Antibody variants against a lasso peptide biosynthesis chaperone

The target is a lasso peptide biosynthesis PqqD family chaperone from Amycolatopsis halotolerans.

Target sequence: MATANDCVRAEKRELTLALQLSDHVTMTSVDDSVVLLDERKGRYWQLNSTAAGILRELVAGSRPEDLRDRLAAASGADRDTVERDMRDFVRQLQSAGLISGR

Starting antibody Fv, numbered sequentially along each chain: VH: QVQLQESGPGLVKPSETLSVTCTVSGGSSIGGFYYWGWIRQPPGKGLEWIGSIIGGRITFYNPSLKSRVTISVDTSKNQFSLKLSSVTAADTAVYYCARGGYDETGRGIILIFTYFDHWGQGTLVTVSS VL: DIQMTQSPSTLSASVGDSVTITCRASQSISSYLAWYQQKPGKAPKLLIYKASTLQSGVPSRFSGSGSGTEFTLTISSLQPDDFATYYCQQDNSYPYTFGQGTKLEIK

The two are predicted to dock like this:
């Protein structure tokens, strides 16, 4: 599995606890981006550097609230917008079967 | 705009290896994030996906052909190639190379699709004694 | 493998007609379905992806619908340029299988 097989995944709503890649999904870093491969279906997803950072942090167990606040501070964006964008991002990955958990 | 062109011998003897190369021009890099695929069509028949490569590294092959097929890349020439070993008359077909499409779903996610939005013109390879 | 079955195999119609071609999958493919047009001696041309999204440059008289296992391609107000063979393809999971084709002929 050598590198050859390395596919490498306030309000009223909160992102839930730790997320993990689905069993058949692998995550590979390419420069500042991330590639997610669904090895059962052969479907391929690319995340840009911002999205890759978010996924890496959430999979590593960062609290969504803390990540939201850091992203808002770094970008100057309003916290509610960042939270909504993060929530929509997680939902997209979940609906594609790429991650599990809350 | 991307252009794909197949090249290779038009005649291959049975039991030998069929080899076709696709040259990609017009801005797309073979080492990038697109699916690059091979599809064939026997004369007067339908289409069969042979296999694809993505990122210049990761290959997916049709299980029906997996034991005989290899797809490889040459990033310096922006080419990817198909080899199909131990051919028979059943392998006579027009061979197409193609690029998979993509869609931005928002939030920094790009779905790389395996429908093919750009195709080469095809090259007929005949397997005959 | 996911089997894709098109109907009808051949369809005769006149310029100005509206026609519908059906594609059925042997198991759910969600909305991962593409439609292609192919003319003799030419490569297939993508018309529709994600079941219903029109490829850039394709006339709006082409439309697609469906999800799960049953999909349709509709061509309204047929033009002479539309007489060709049409293929569906699932891109849900490999092997990425095609339907057997529907030949649209002038009546």
């Amino acid at each position: 599995m050598a590198t050859a097989n390395d596919c490498v995944r306030a309000e009223k709503r909160e992102l839930t606890l730790a997320l993990q890649l689905s069993d058949h999904v692998t995550m590979t870093s390419v420069d500042d981006s991330v590639v997610l491969l669904d090895e059962r279906k052969g479907r391929y997803w690319q995340l840009n550097s911002t999205a890759a950072g978010i996924l890496r942090e959430l999979v590593a167990g960062s609290r969504p609230e803390d990540l939201r606040d850091r992203l808002a501070a770094a970008s100057g964006a309003d916290r509610d917008t960042v939270e909504r964008d993060m929530r929509d991002f997680v939902r997209q990955l979940q609906s594609a079967g790429l991650i599990s958990g809350r | 705009q991307v252009q794909l062109q197949e090249s290779g011998p038009g005649l291959v003897k049975p039991s030998e290896t069929l080899s076709v190369t696709c040259t990609v021009s017009g801005g797309s890099s073979i080492g990038g994030f697109y699916y690059w695929g091979w599809i064939r069509q026997p004369p007067g028949k339908g289409l069969e996906w042979i296999g694809s490569i993505i990122g210049g590294r990761i290959t997916f092959y049709n299980p029906s052909l997996k034991s005989r097929v290899t797809i490889s890349v040459d990033t310096s020439k922006n080419q990817f190639s198909l080899k199909l070993s131990s051919v028979t008359a059943a392998d006579t077909a027009v061979y197409y190379c193609a690029r998979g499409g993509y869609d931005e779903t928002g939030r920094g996610i790009i779905l790389i699709f395996t429908y093919f939005d750009h195709w080469g013109q095809g090259t007929l390879v005949t397997v005959s004694s | 493998d996911i089997q894709m079955t098109q109907s009808p195999s051949t369809l005769s119609a006149s310029v100005g007609d509206s026609v519908t071609i059906t594609c059925r999958a042997s198991q759910s493919i969600s909305s991962y379905l593409a439609w292609y047009q192919q003319k003799p001696g030419k490569a297939p041309k993508l018309l529709i992806y994600k079941a219903s999204t029109l490829q850039s440059g394709v006339p709006s008289r082409f439309s697609g619908s469906g999800s799960g296992t049953e999909f349709t391609l509709t061509i309204s107000s047929l033009q002479p340029d539309d007489f060709a063979t049409y293929y569906c393809q699932q891109d849900n999971s490999y092997p990425y299988t095609f339907g057997q084709g529907t030949k649209l002929e002038i009546k």

Structures and effects on binding are all computed, reflecting a model's assessment of each interface rather than any measurement.

The first variant has asparagine in place of heavy Ile110, in CDR-H3, and glutamine in place of light Ser93, in CDR-L3. Neither original residue has an assignable partner, because the starting design, which is the first baseline, cannot be reliably placed on the target. The variant ranks about level with it. Heavy Asn110 hydrogen-bonds to target Gln46 through both backbone and side chain, and light Gln93 rests against target Lys41, but these contacts bring no evident advantage. The baseline stands.

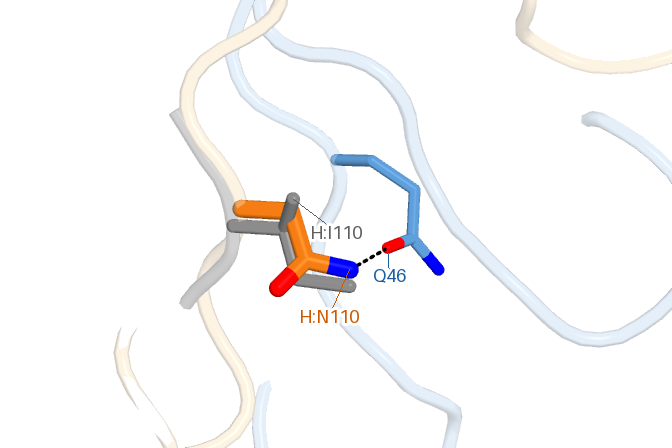
Asparagine in place of heavy Ile110 near target Gln46, with the old side chain gray, the new one orange and the target blue. Dashes in these pictures mark polar contacts in a single prediction; the text follows the consensus of the predictions, so the two can differ.

The next variant puts methionine in place of heavy Phe33, in CDR-H1, and tyrosine in place of heavy Phe113, in CDR-H3. Neither phenylalanine has known contacts. The predicted effect is neutral. The binding mode remains uncertain, leaving no contacts to interpret, and both edits are dropped.

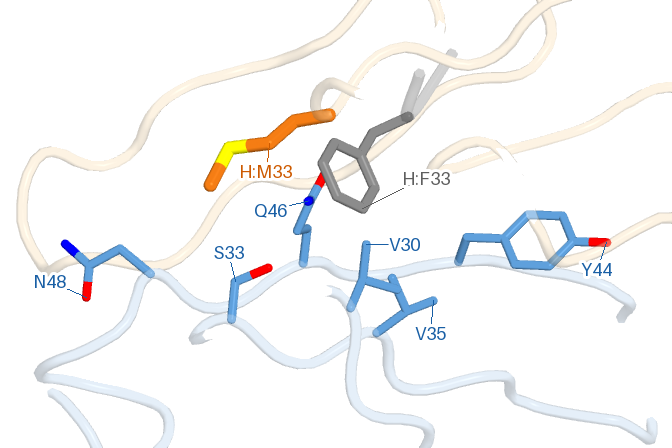
Methionine in place of heavy Phe33, with target residues including Val30, Val35, Tyr44 and Gln46.

Lysine is then tried in place of heavy Arg107, a CDR-H3 residue with no established partner. The ranking hardly moves. This exchange preserves the positive charge and leaves the antibody's placement unresolved, so the starting design remains the baseline.

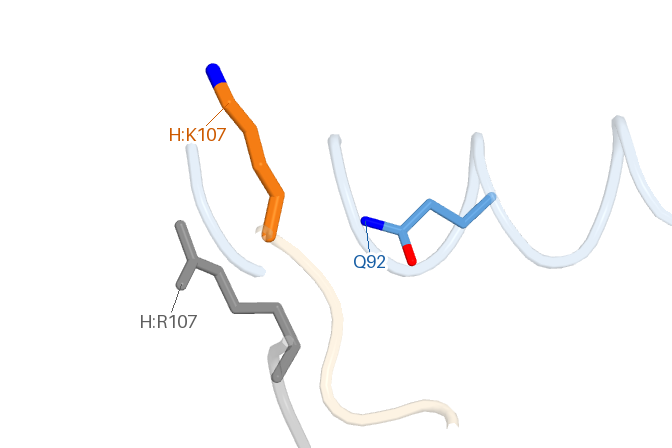
Lysine in place of heavy Arg107 near target Gln92, with the old binder superimposed on the new pose.

Another variant combines tyrosine in place of heavy Arg107 with aspartate in place of light Asn92, in CDR-L3, again with no earlier contacts to compare. It ranks higher and becomes the baseline. Heavy Tyr107 lies against Asp85, Asp88 and Phe89 on a target helix and hydrogen-bonds to Asp88, while light Asp92 forms salt bridges with target Lys41 and Arg43. Both look suitable: tyrosine offers a ring and a hydroxyl to a mixed aromatic and acidic surface, and aspartate complements a basic patch. This comparison alone cannot separate them.

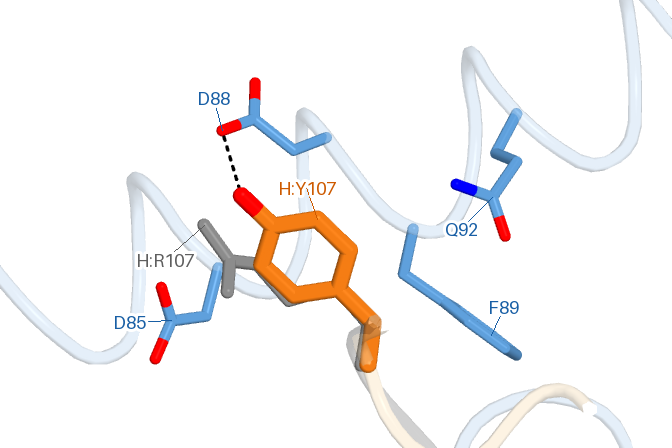
Tyrosine in place of heavy Arg107, with target Asp85, Asp88, Phe89 and Gln92.

Restoring asparagine in place of light Asp92 alters the residue that pairs with target Lys41 and Arg43. Predicted binding is essentially unchanged. The asparagine only grazes those residues, and contacts shift elsewhere, with heavy Ile54, Arg57 and Ile58 gaining some while heavy Tyr35, Ile58 and light Tyr94 lose others. The salt bridges thus appear dispensable, which points to heavy Tyr107 as the main source of the preceding gain. The baseline keeps its aspartate.

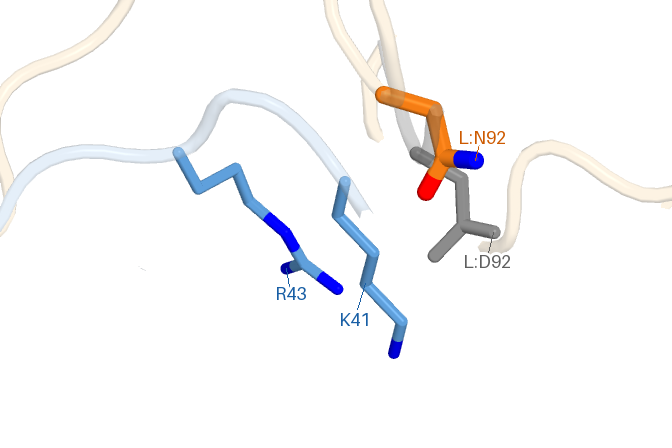
Asparagine in place of light Asp92, with target Lys41 and Arg43.

The following variant has serine in place of heavy Thr105, in CDR-H3, and asparagine in place of light Tyr32, in CDR-L1. The threonine hydrogen-bonds to target Gln92 through backbone and side chain; the tyrosine both leans on and hydrogen-bonds to target Arg43. The predicted effect is negative, and neither edit is kept. The hydrogen bonds survive, but the packing on Arg43 disappears, as do light Asp92's salt bridge to it and heavy Ile109's contact with target Trp45. Losing a ring against the arginine is a plausible cause, though the serine may contribute.

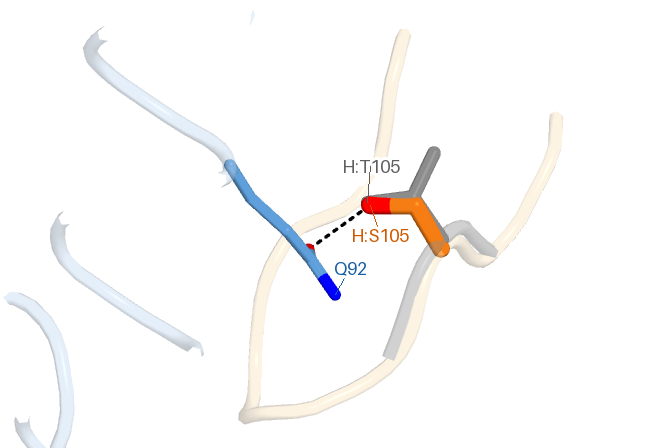
Serine in place of heavy Thr105, beside target Gln92.

A single edit then puts isoleucine in place of heavy Thr105, the hydrogen-bonding partner of target Gln92. It is predicted to boost binding and is carried forward. Isoleucine packs against Gln92 without those bonds, while heavy Ile109 loses contact with Gln92 and light Tyr94 with target Gly42. A larger nonpolar side chain may suit this spot better than a hydroxyl, whose bonds compete with water.

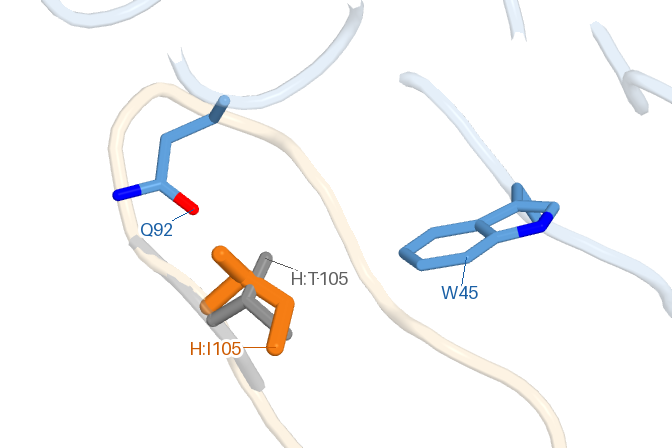
Isoleucine in place of heavy Thr105, with target Trp45 and Gln92.

In CDR-H2, serine is tested in place of heavy Phe60, whose ring sits against target Gly42. This variant ranks higher and takes over as the baseline. The serine merely brushes target Tyr44, but heavy Ile109 gains packing against target Leu47 and Gln92. The benefit may be indirect, with removal of the bulky ring letting CDR-H3 settle more closely.

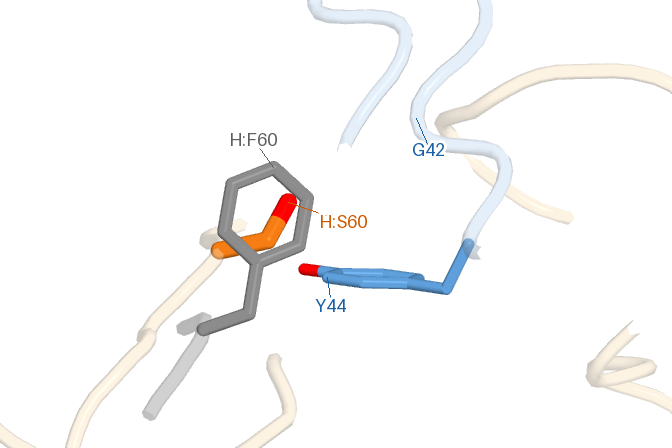
Serine in place of heavy Phe60, with target Gly42 and Tyr44.

Next door, alanine goes in place of heavy Thr59, which has only marginal contact with target Tyr44. The ranking holds steady. Alanine makes no lasting contact, and heavy Ser60 picks up a hydrogen bond to Tyr44. The position seems peripheral, and the baseline retains threonine.

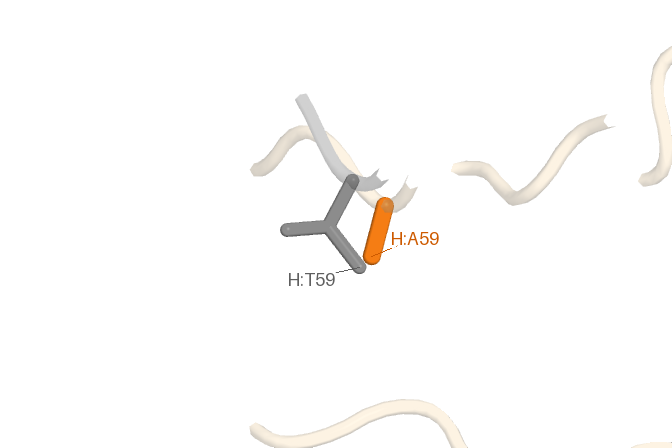
Alanine in place of heavy Thr59, with no target residue near enough to show.

Tryptophan in place of heavy Ile54 changes a CDR-H2 residue that nestles against Val35 and Tyr44 on the target's strands. The edit is predicted to diminish binding and is discarded. Tryptophan keeps both contacts and reaches target Val30, and light Tyr96 gains a hydrogen bond to the backbone of target Lys41. However, heavy Ile58 loses target Thr28 and Val35, and heavy Ile109 loses target Gln92. The large ring probably displaces other parts of the interface.

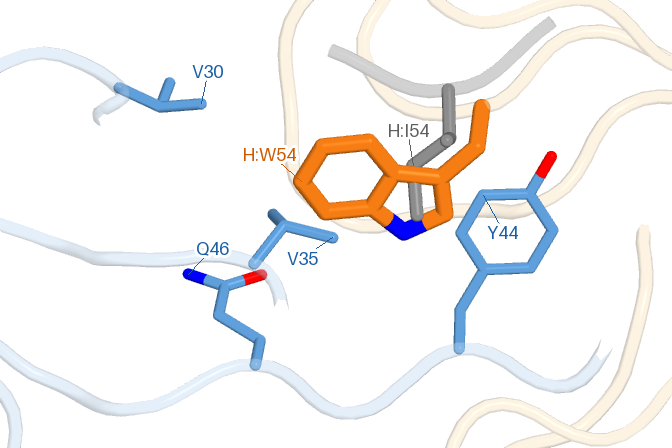
Tryptophan in place of heavy Ile54, with target Val30, Val35, Tyr44 and Gln46.

In CDR-H1, tyrosine is introduced in place of heavy Gly31, which just skims target Val30. No clear effect is predicted. The ring finds no consistent partner, suggesting that it lies outside the interface, and the baseline is unchanged.

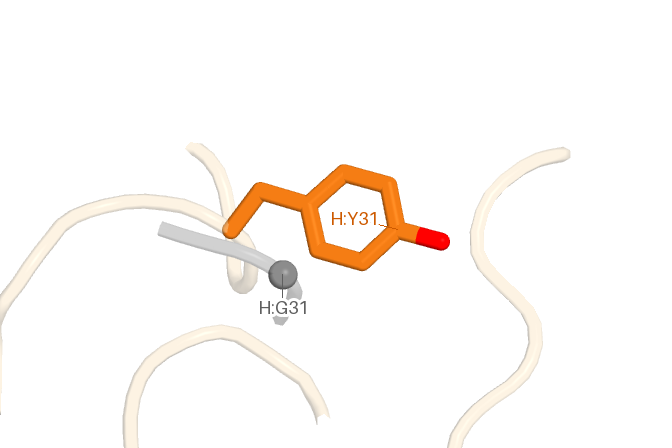
Tyrosine in place of heavy Gly31, with no target residue within drawing range.

A further variant pairs aspartate in place of heavy Ile109, in CDR-H3, with serine in place of light Tyr32. The isoleucine contacts target Trp45, Leu47, Phe89, Gln92 and Leu93, and the tyrosine lies along target Arg43. The variant ranks far lower and is set aside. It can no longer be reliably positioned on the target. Putting a charge into a largely hydrophobic patch is probably costly, although the simultaneous loss of the tyrosine ring prevents assigning the drop to either edit.

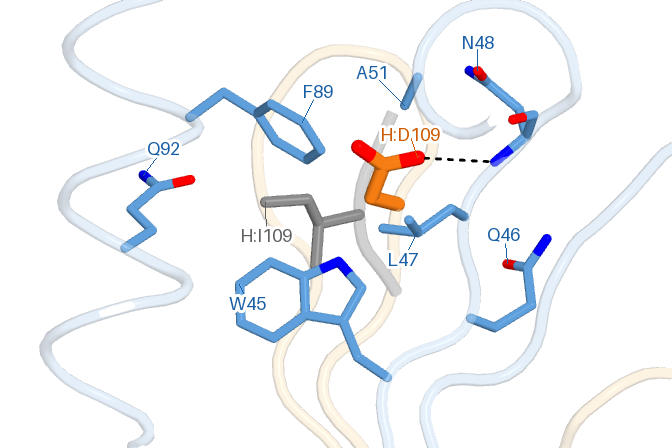
Aspartate in place of heavy Ile109, with target residues including Trp45, Leu47, Phe89 and Gln92.

Valine is next placed at two sites, in place of heavy Ile54, which touches target Val35 and Tyr44, and in place of heavy Leu111, a CDR-H3 residue touching target Arg43 and Trp45. The predicted effect is positive, and both edits enter the baseline. Heavy Val54 preserves its contacts, while heavy Val111 keeps only Trp45. Heavy Ile112 gains target Trp45, heavy Thr114 gains target Tyr44, and light Tyr32 regains its hydrogen bond to Arg43. In exchange, heavy Ile105 leaves target Gln92, and heavy Ile109 leaves target Trp45 and Leu93. Smaller side chains may allow a closer fit along the strand, but neither valine is tested alone.

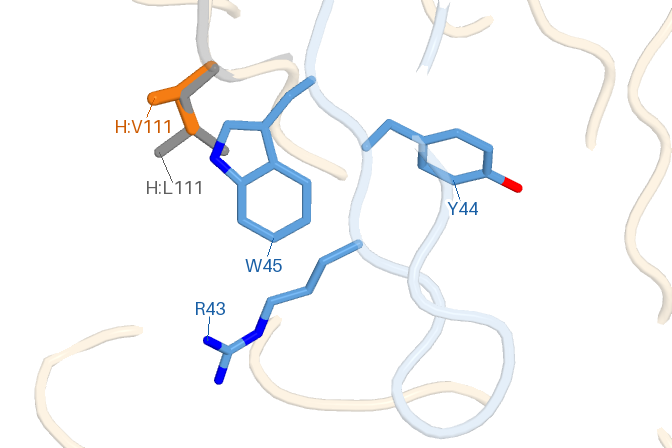
Valine in place of heavy Leu111, with target Arg43, Tyr44 and Trp45.

Leucine in place of heavy Ser52 alters a CDR-H2 residue at the fringe of target Tyr44. The variant ranks lower, so serine stays. Leucine packs against Tyr44, and other contacts appear, including a salt bridge from heavy Arg57 to target Asp31. Yet heavy Ile110 and Ile112 both lose their packing on target Gln46, and Ile112 also loses target Trp45. The added bulk seems to loosen CDR-H3's hold on the strand.

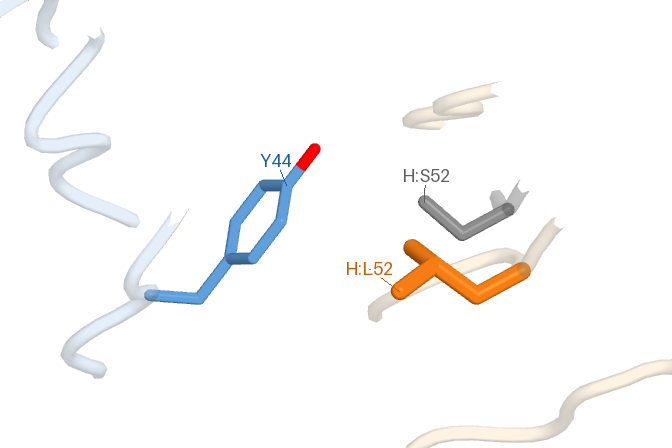
Leucine in place of heavy Ser52, beside target Tyr44.

Another pairing puts arginine in place of heavy Tyr107, which engages target Asp85, Asp88 and Phe89, and glycine in place of heavy Ile109, which contacts target Leu47, Phe89 and Gln92. Predicted binding is greatly diminished, and the baseline stands. The arginine forms a salt bridge with Asp85 and a backbone hydrogen bond with target Asn48, while glycine makes only glancing contacts. Despite some new packing elsewhere, heavy Val54 loses target Val35 and heavy Ile112 loses target Trp45 and Gln46. The salt bridge apparently cannot make up for removing both side chains from around Phe89, though each edit's share is unknown.

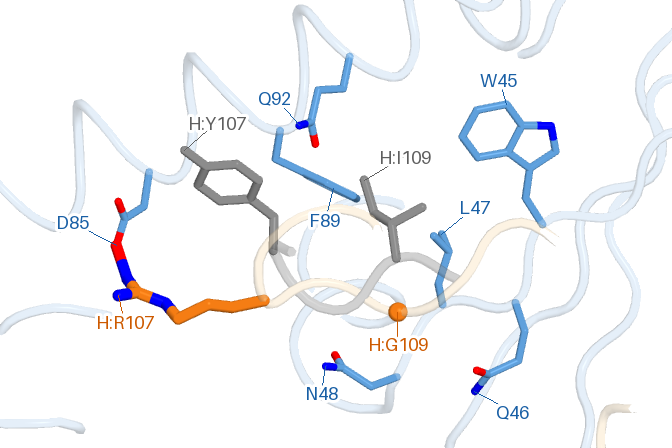
Arginine in place of heavy Tyr107 and glycine in place of heavy Ile109, with target residues including Leu47, Asp85, Phe89 and Gln92.

The best design overall carries heavy Val54, Ser60, Ile105, Tyr107 and Val111 together with light Asp92. It ranks far higher than the start, and its interface is predicted with confidence.

Final sequence: VH: QVQLQESGPGLVKPSETLSVTCTVSGGSSIGGFYYWGWIRQPPGKGLEWIGSIVGGRITSYNPSLKSRVTISVDTSKNQFSLKLSSVTAADTAVYYCARGGYDEIGYGIIVIFTYFDHWGQGTLVTVSS VL: DIQMTQSPSTLSASVGDSVTITCRASQSISSYLAWYQQKPGKAPKLLIYKASTLQSGVPSRFSGSGSGTEFTLTISSLQPDDFATYYCQQDDSYPYTFGQGTKLEIK

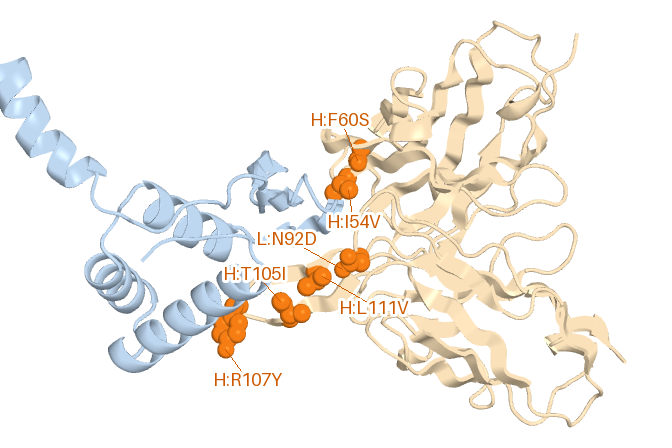
The whole final complex, with the target pale blue, the binder pale orange and side chains that differ from the start as orange spheres.

Against this target, the predictions favor a CDR-H3 that runs along the exposed strand, with heavy Gly108, Ile110 and Ile112 making backbone hydrogen bonds to target Asn48, Gln46 and Tyr44, respectively. They favor tyrosine over a basic residue at heavy 107, facing target Asp85, Asp88 and Phe89, and isoleucine at heavy 105. Compact hydrophobic side chains appear to suit heavy 109 against target Leu47 and Phe89, heavy 111 against target Trp45, and heavy 54 against target Val35 and Tyr44. The light chain covers target Arg40 through Arg43, where light Tyr32 seems worth keeping and the charge of light Asp92 is optional. The predictions disfavor bulk at heavy 52, 54 and 60, even where it adds local contacts. Judging from paired edits, they also argue against aspartate or glycine at heavy 109 and small polar residues at light 32.